# Designing a minibinder against an archaeal cyclophilin-like domain

The target is a cyclophilin TM1367-like domain-containing protein from Archaea. Its binding site spans several strands and neighbouring loops, and the binder is a helical miniprotein of 94 residues. All structures and changes in binding described here are computed, with none measured in the lab.

Target sequence: MRALTSFSSIPIRFIVEGVGEAKGEFIRFLAPRTVNALVRILPFEGRAALLNGGVYFPVSINLGVEKAKRSVNSGLIAYWPMARSLCIFYKAAKTHTPVNPVGKVRDEDLNVFRQVKIGVKITVVKI

Starting binder: NKMSKRQLDFLEEVAEEFEKKLKKYPNDPEELTVIRYRTIPAVSSILQAIPKEEYKDIYKRLEKLDKRLEKKEITDKKGLKKLKKILKELLDMQ

Computed backbone of the complex, before any changes:
Amino acid sequence: MRALTSFSSIPIRFIVEGVGEAKGEFIRFLAPRTVNALVRILPFEGRAALLNGGVYFPVSINLGVEKAKRSVNSGLIAYWPMARSLCIFYKAAKTHTPVNPVGKVRDEDLNVFRQVKIGVKITVVKI
Amino acid sequence: NKMSKRQLDFLEEVAEEFEKKLKKYPNDPEELTVIRYRTIPAVSSILQAIPKEEYKDIYKRLEKLDKRLEKKEITDKKGLKKLKKILKELLDMQ
């Protein structure tokens, strides 16, 4: 079973300019079409803006809702269709519009995102 | 006090993207909605780091624009004009 889950999971690294690195994974079964589109554009980057409980930055994909929800938990990586952006949440929150869950950040690395200042570059790479 | 260089550089980037999208997609409700969702939280983030009394009027106008997003209006030409004016005023104050 672990090997089948490995095909569904893509390990990634966030490089946060001036702060450090964080490990996580994209998880296909959360939102298969959205995850596949994100993996296809790896590596990618953007400049961060802040949300309550998270950070976001624009991405070049354009997809609608997919298994979307508004209630999000700490550690969630999500795609936000209305802003065409990737979000990383380090606190539980309720979003303005539904977001597609696409993965998780390792719990021990969440503090990297709490230190993000507005305009900081975040780069996402495949491990 | 005033915006840091990093905050100002980011505000300039946000404003440039906003104008670029308006020019490229003047009649595309989906694209205009996306730029509103990207721009309003970014500007709000910048204002939280500055003395609120000096920017009180701008902050209140941004809150009204945020509430208009919740209504999920397809076309919000008045909202786009107000956001454009807010961005110009913020840049001019620097």

At the outset, the binder's helix 2 runs past the target's Leu50, Tyr56 and the loop from Met82 to Arg84, while helix 1 lies against the target's Arg47 and Ile118. Mutations are always in the binder, and each variant is built on and compared with the working design, the best so far.

Variant 1. With Gln7→Glu + Pro41→Met, predicted affinity is much higher. In helix 1, Gln7 only grazes the target's Ile118, whereas Glu7 packs against Lys117 and Ile118 and hydrogen-bonds to the latter's backbone. In helix 2, Met41 keeps the contact with the target's Tyr56 and trades Leu51 for Trp80. Replacing proline may also steady the helix, though either mutation could be responsible. This becomes the working design.

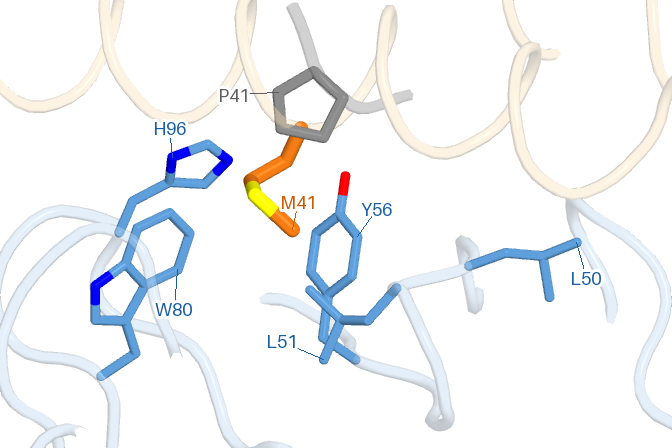
Pro41→Met near the target's Tyr56 and Trp80, with the old side chain gray, the new one orange and target residues blue. Throughout, dashed lines are the polar contacts of just the one model drawn; some don't hold up in repeat predictions, and the text doesn't count them.

Variant 2. Thr33→Phe + Val34→Asp is predicted to be severely damaging. These helix 2 positions sit beside the target's Met82 and Arg84, and the variant has no reliable docked structure. A bulky ring may not fit, or aspartate may be a poor substitute for valine's nonpolar packing.

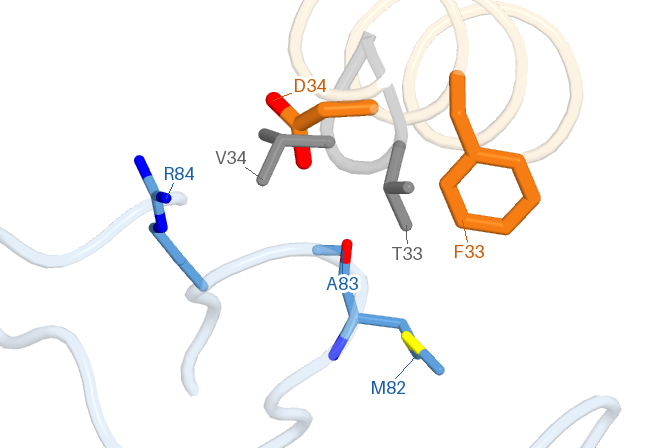
Thr33→Phe + Val34→Asp overlaid on the earlier pose, beside the target's Met82, Ala83 and Arg84.

Variant 3. Ser44→Asp + Gln94→Asn underperforms in silico. Ser44 in helix 2 brushes the target's Leu50, Leu51 and Asn52, while Asp44 makes no lasting contact. Position 94, at the binder's tail, stays clear of the target. A charge beside the leucines may be unwelcome, and Glu7 also loses its hydrogen bond.

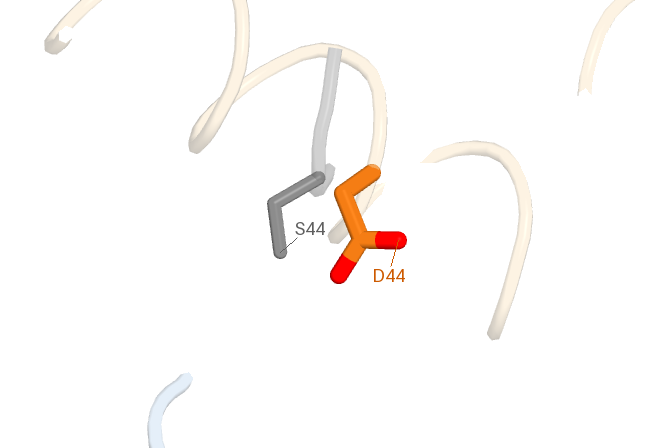
Ser44→Asp, with the old binder overlaid on the new pose.

Variant 4. Arg38→Gln + Ala49→Arg is expected to reduce affinity. From helix 2, Arg38 packs on the target's Pro58 and Ala83 and hydrogen-bonds to the backbone of Ala83 and Arg84. The shorter glutamine retains only the Ala83 interactions, suggesting that arginine's reach matters. Farther along the helix, Arg49 gives up alanine's faint contacts.

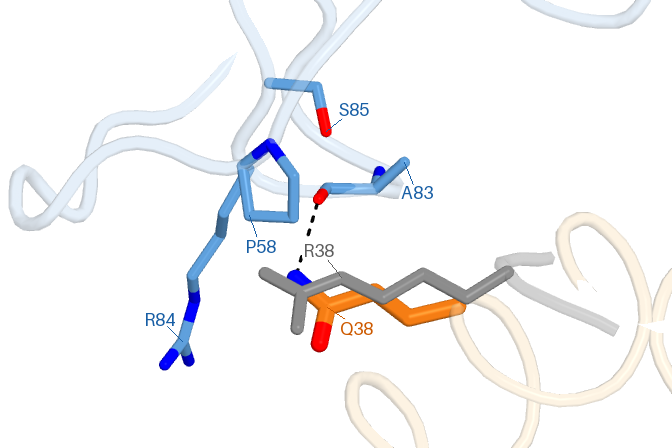
Arg38→Gln near the target's Pro58, Ala83 and Arg84.

Variant 5. With Tyr37→His + Gln48→Glu, both in helix 2, the modelled interface deteriorates sharply. Histidine still meets the target's Met82 but swaps Thr97 for Ala83. Glu48 loses glutamine's packing on the target's Leu50, Leu51 and Asn52. The smaller ring and the added charge are both plausible causes.

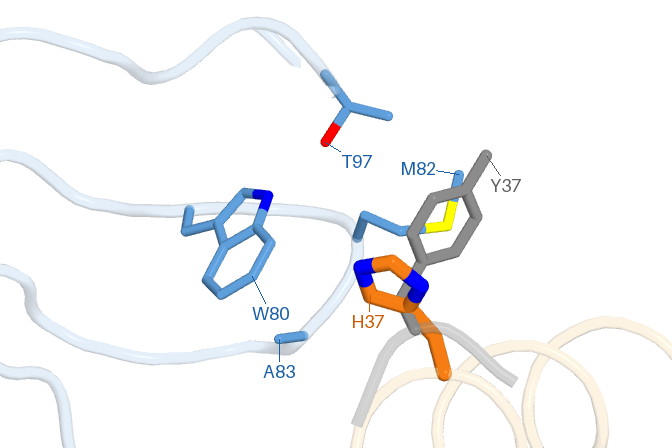
Tyr37→His among the target's Trp80, Met82, Ala83 and Thr97.

Variant 6. Ser45→Tyr + Glu70→Leu lowers predicted affinity greatly. No dependable pose emerges. Ser45 in helix 2 hydrogen-bonds to the backbone of the target's Leu50 and nestles against Ile118, where tyrosine probably lacks room. In helix 3, leucine also cannot replace Glu70's hydrogen bond to the target's His96.

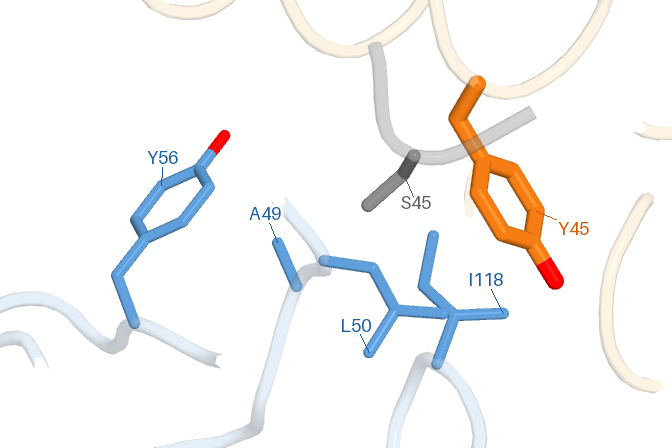
Ser45→Tyr near the target's Leu50, Tyr56 and Ile118.

Variant 7. Tyr37→Asn + Ile40→Asn falls far behind in silico. Asn37 gains a hydrogen bond to the backbone of the target's Met82 but leaves Thr97. One helical turn on, Asn40 loses isoleucine's packing on the target's His96. The new bond apparently cannot make up for the lost nonpolar surface.

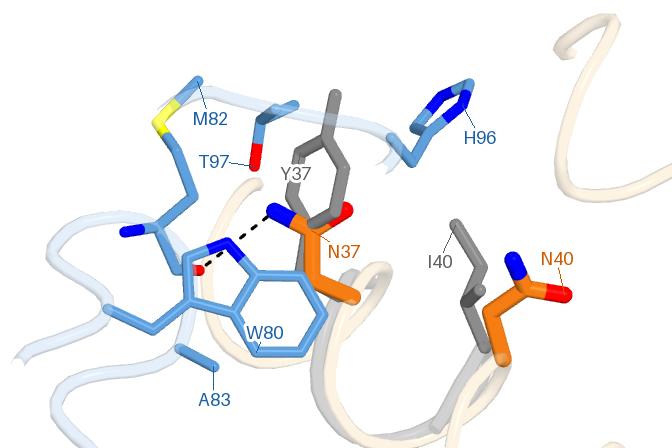
Tyr37→Asn + Ile40→Asn near the target's Met82, His96 and Thr97.

Variant 8. Glu7→Val + Tyr37→Phe is predicted to be tolerated, with essentially no change. Phe37 packs on the target's Trp80, Met82 and Ala83, suggesting that the ring matters more than the hydroxyl. Val7 loses glutamate's interactions with the target's Lys117 and the Ile118 backbone, but the binder's Arg6 takes them over, perhaps compensating. The working design stays that of variant 1.

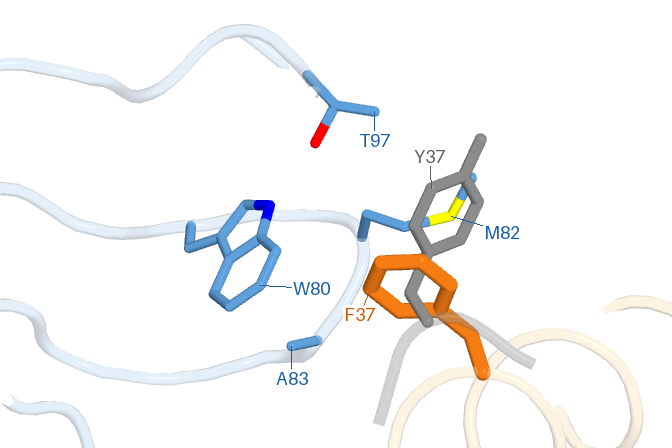
Tyr37→Phe beside the target's Trp80, Met82 and Ala83.

Variant 9. For Arg6→Lys + Gln48→Tyr, predicted affinity is far lower. Lysine keeps the positive charge in helix 1 but loses Arg6's salt bridge to the target's Glu17. The binder docks differently, with Tyr48 on the target's Arg47 instead of the Leu50 to Asn52 stretch, so neither mutation can be judged alone.

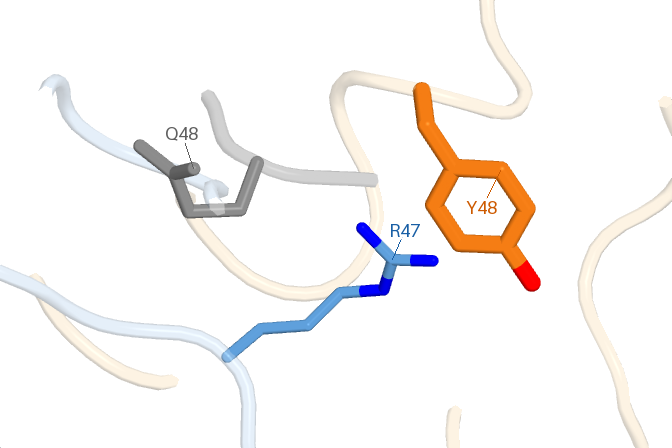
Gln48→Tyr by the target's Arg47, with the old binder overlaid on the new pose.

Variant 10. The modelled interface deteriorates with Glu30→Lys + Glu31→Arg. Both glutamates, early in helix 2, form salt bridges with the target's Arg84, and their replacements hardly reach it. Reversing the charges probably turns attraction into repulsion.

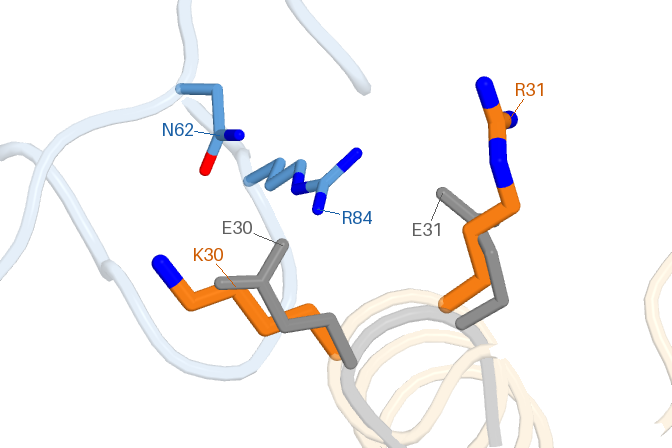
Glu30→Lys + Glu31→Arg near the target's Asn62 and Arg84.

Variant 11. Leu11→Lys + Arg38→Leu is expected to reduce affinity drastically. The binder finds no convincing placement. Lysine puts a charge where Leu11 in helix 1 packs on the target's Ile118, and leucine cannot reproduce Arg38's side-chain hydrogen bonds to the target's backbone. Either could explain the loss.

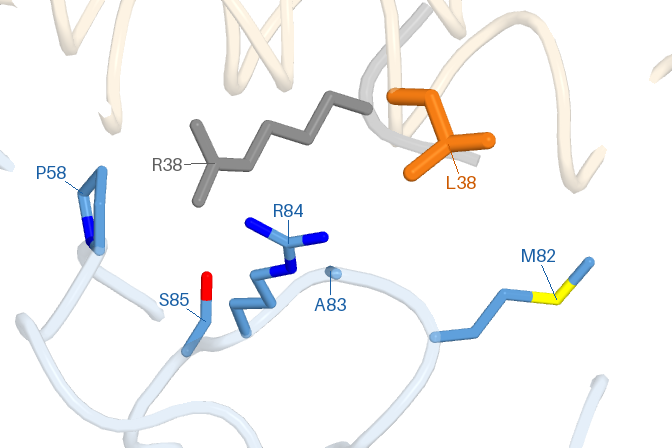
Arg38→Leu near the target's Pro58, Ala83 and Arg84.

Variant 12. Arg6→Ser + Glu53→Lys underperforms badly in silico. Ser6 exchanges the salt bridge with the target's Glu17 for a hydrogen bond to the Ile118 backbone, and neighbouring Glu7 loses its hold there. Position 53, in a loop, makes no steady contact either way, so the changes around helix 1 seem the likelier cause.

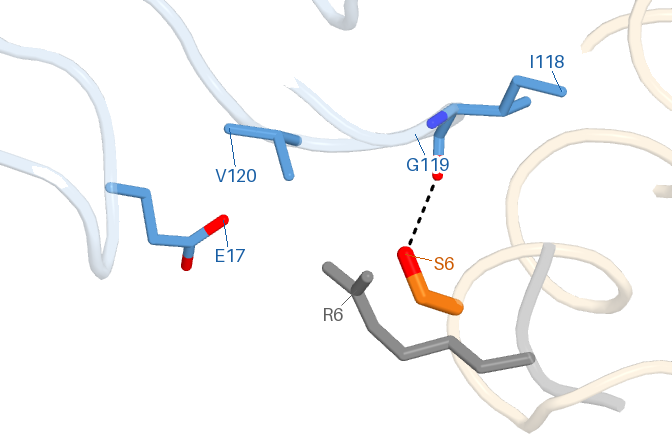
Arg6→Ser near the target's Glu17 and Ile118.

Variant 13. Glu30→Phe + Glu70→Asp is predicted to be highly damaging. The complex has no trustworthy pose. Phenylalanine cannot form a salt bridge with the target's Arg84, and aspartate may be too short to reach the target's His96 as Glu70 does.

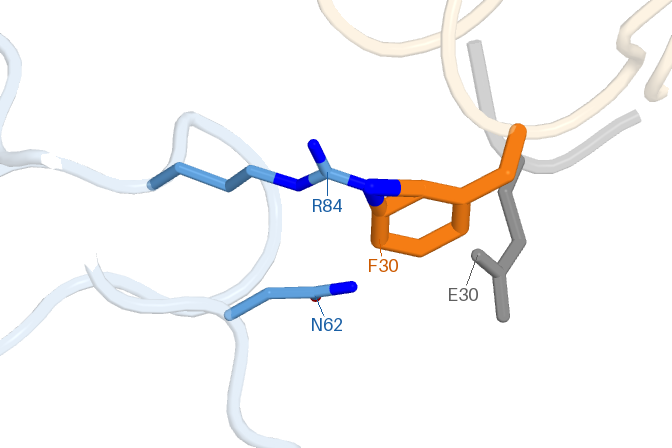
Glu30→Phe beside the target's Asn62 and Arg84.

Variant 14. Predicted affinity drops steeply with Gln48→Tyr + Ala49→Met. Met49 gains packing on the target's Leu50, but Tyr48 loses glutamine's contacts and Glu7 comes away from the target's Ile118. Together with variant 9, this hints that a large ring suits position 48 poorly, although it is never tested alone.

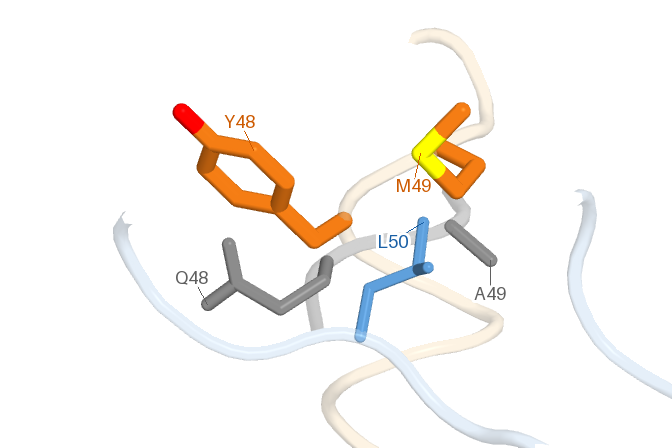
Gln48→Tyr + Ala49→Met by the target's Leu50, with the old binder overlaid on the new pose.

Variant 15. Glu19→Thr + Leu91→Arg is predicted to be advantageous. Neither position, in helices 1 and 4 respectively, holds a contact with the target before or after, so direct interactions do not explain the gain. Elsewhere, Ser44 now hydrogen-bonds to the backbone of the target's Leu50 and Met41 packs on the target's Ala49, while some other packing is lost. The binder may sit slightly differently. This becomes the working design.

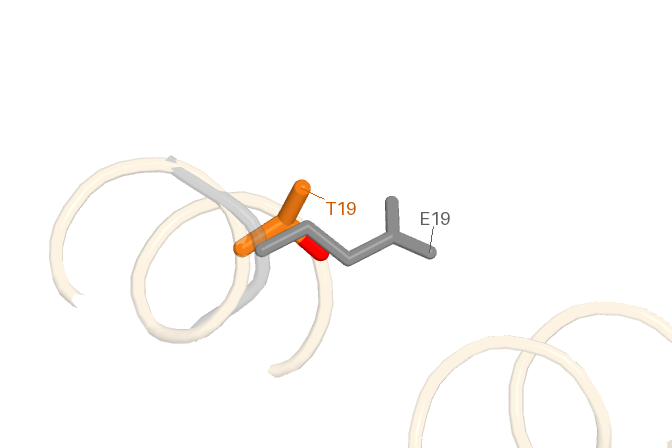
Glu19→Thr in the binder's helix 1.

Variant 16. Phe10→Glu + Thr33→Met makes the modelled interface much worse. In helix 1, Glu10 touches the same target residues as phenylalanine: Arg47, Ile118 and Gly119. Met33 likewise stays on the target's Met82, though Tyr37 loses the target's Trp80 and Ala83. Glutamate may cover its patch less well than a ring, or the longer methionine may disturb nearby packing.

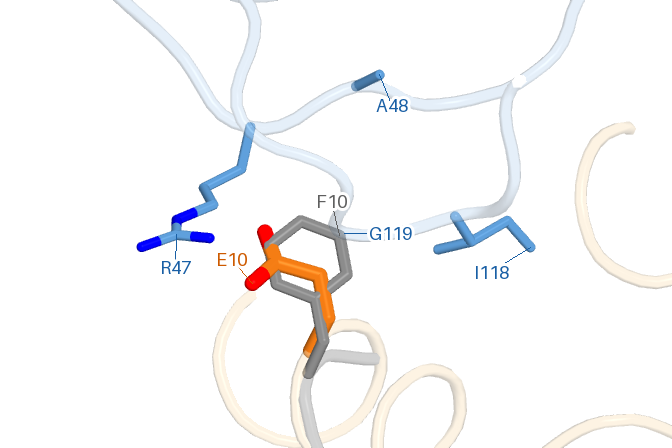
Phe10→Glu against the target's Arg47, Ile118 and Gly119.

Variant 17. With Leu11→Met + Ser45→Asp, predicted affinity is much lower. No credible pose remains. Both original residues pack on the target's Ile118. Methionine is a mild change, so suspicion falls on aspartate, which is charged and cannot donate serine's side-chain hydrogen bond to the backbone of the target's Leu50.

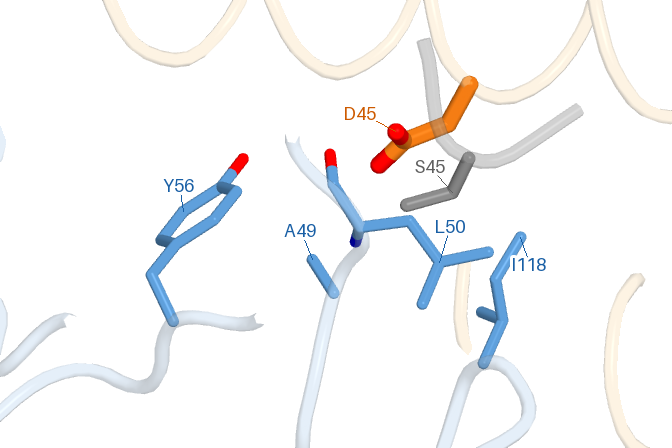
Ser45→Asp near the target's Leu50 and Ile118.

Variant 18. Glu30→Gln + Asp66→Asn is expected to reduce affinity. Gln30 keeps a hydrogen bond to the target's Asn62 and packing on Arg84, but loses the salt bridge. In helix 3, Asn66 loses a marginal contact with the target's His96. With shape largely preserved, the missing negative charge is a reasonable explanation.

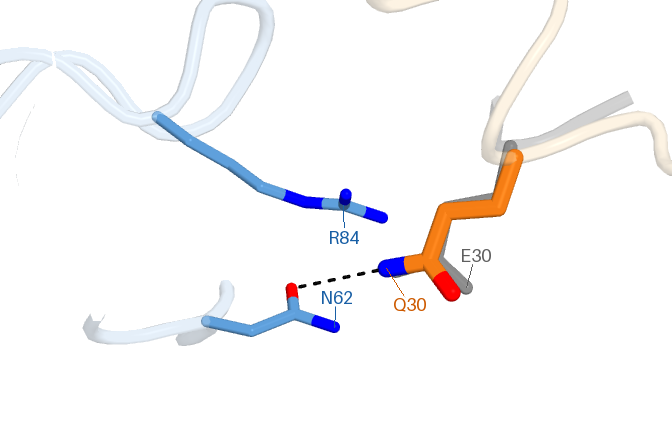
Glu30→Gln beside the target's Asn62 and Arg84.

The best design overall is variant 15, carrying Gln7→Glu + Glu19→Thr + Pro41→Met + Leu91→Arg. It far outperforms the starting binder in silico, and its interface is predicted with confidence.

Final binder: NKMSKRELDFLEEVAEEFTKKLKKYPNDPEELTVIRYRTIMAVSSILQAIPKEEYKDIYKRLEKLDKRLEKKEITDKKGLKKLKKILKELRDMQ

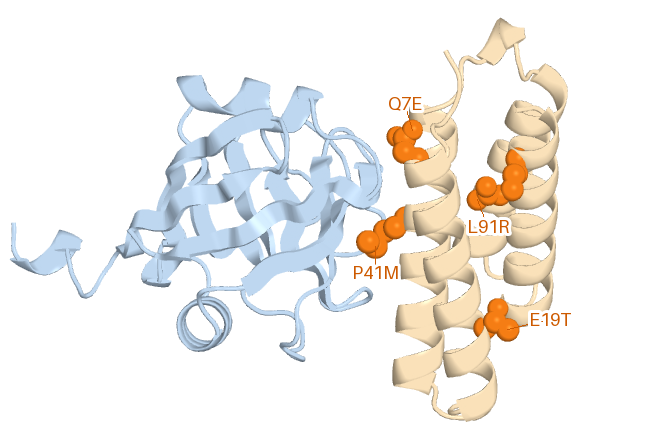
The final complex, with the target pale blue, the binder pale orange and side chains that differ from the start as orange spheres.

What does this target want from a binder? Because the mutations come in pairs, the preferences at single positions are inferences. The predictions favor an interface carried by helix 2, with glutamates at 30 and 31 facing the target's Arg84 and Arg38 reaching the backbone of that same loop. They favor tyrosine or phenylalanine at 37 and nonpolar Ile40 and Met41 around the target's Trp80, Met82 and His96, with compact residues at 33 and 34. Beside the target's Leu50, they favor small hydrogen-bonding serines at 44 and 45 and glutamine at 48.

In support, the predictions favor Phe10 and Leu11 over the target's Ile118, Arg6 near its Glu17, and Glu70 against its His96, while position 7 appears more forgiving. They argue against removing negative charge opposite the target's Arg84, putting small polar residues at 37, crowding positions 45 and 48, or adding charges against the target's Leu50 and Ile118.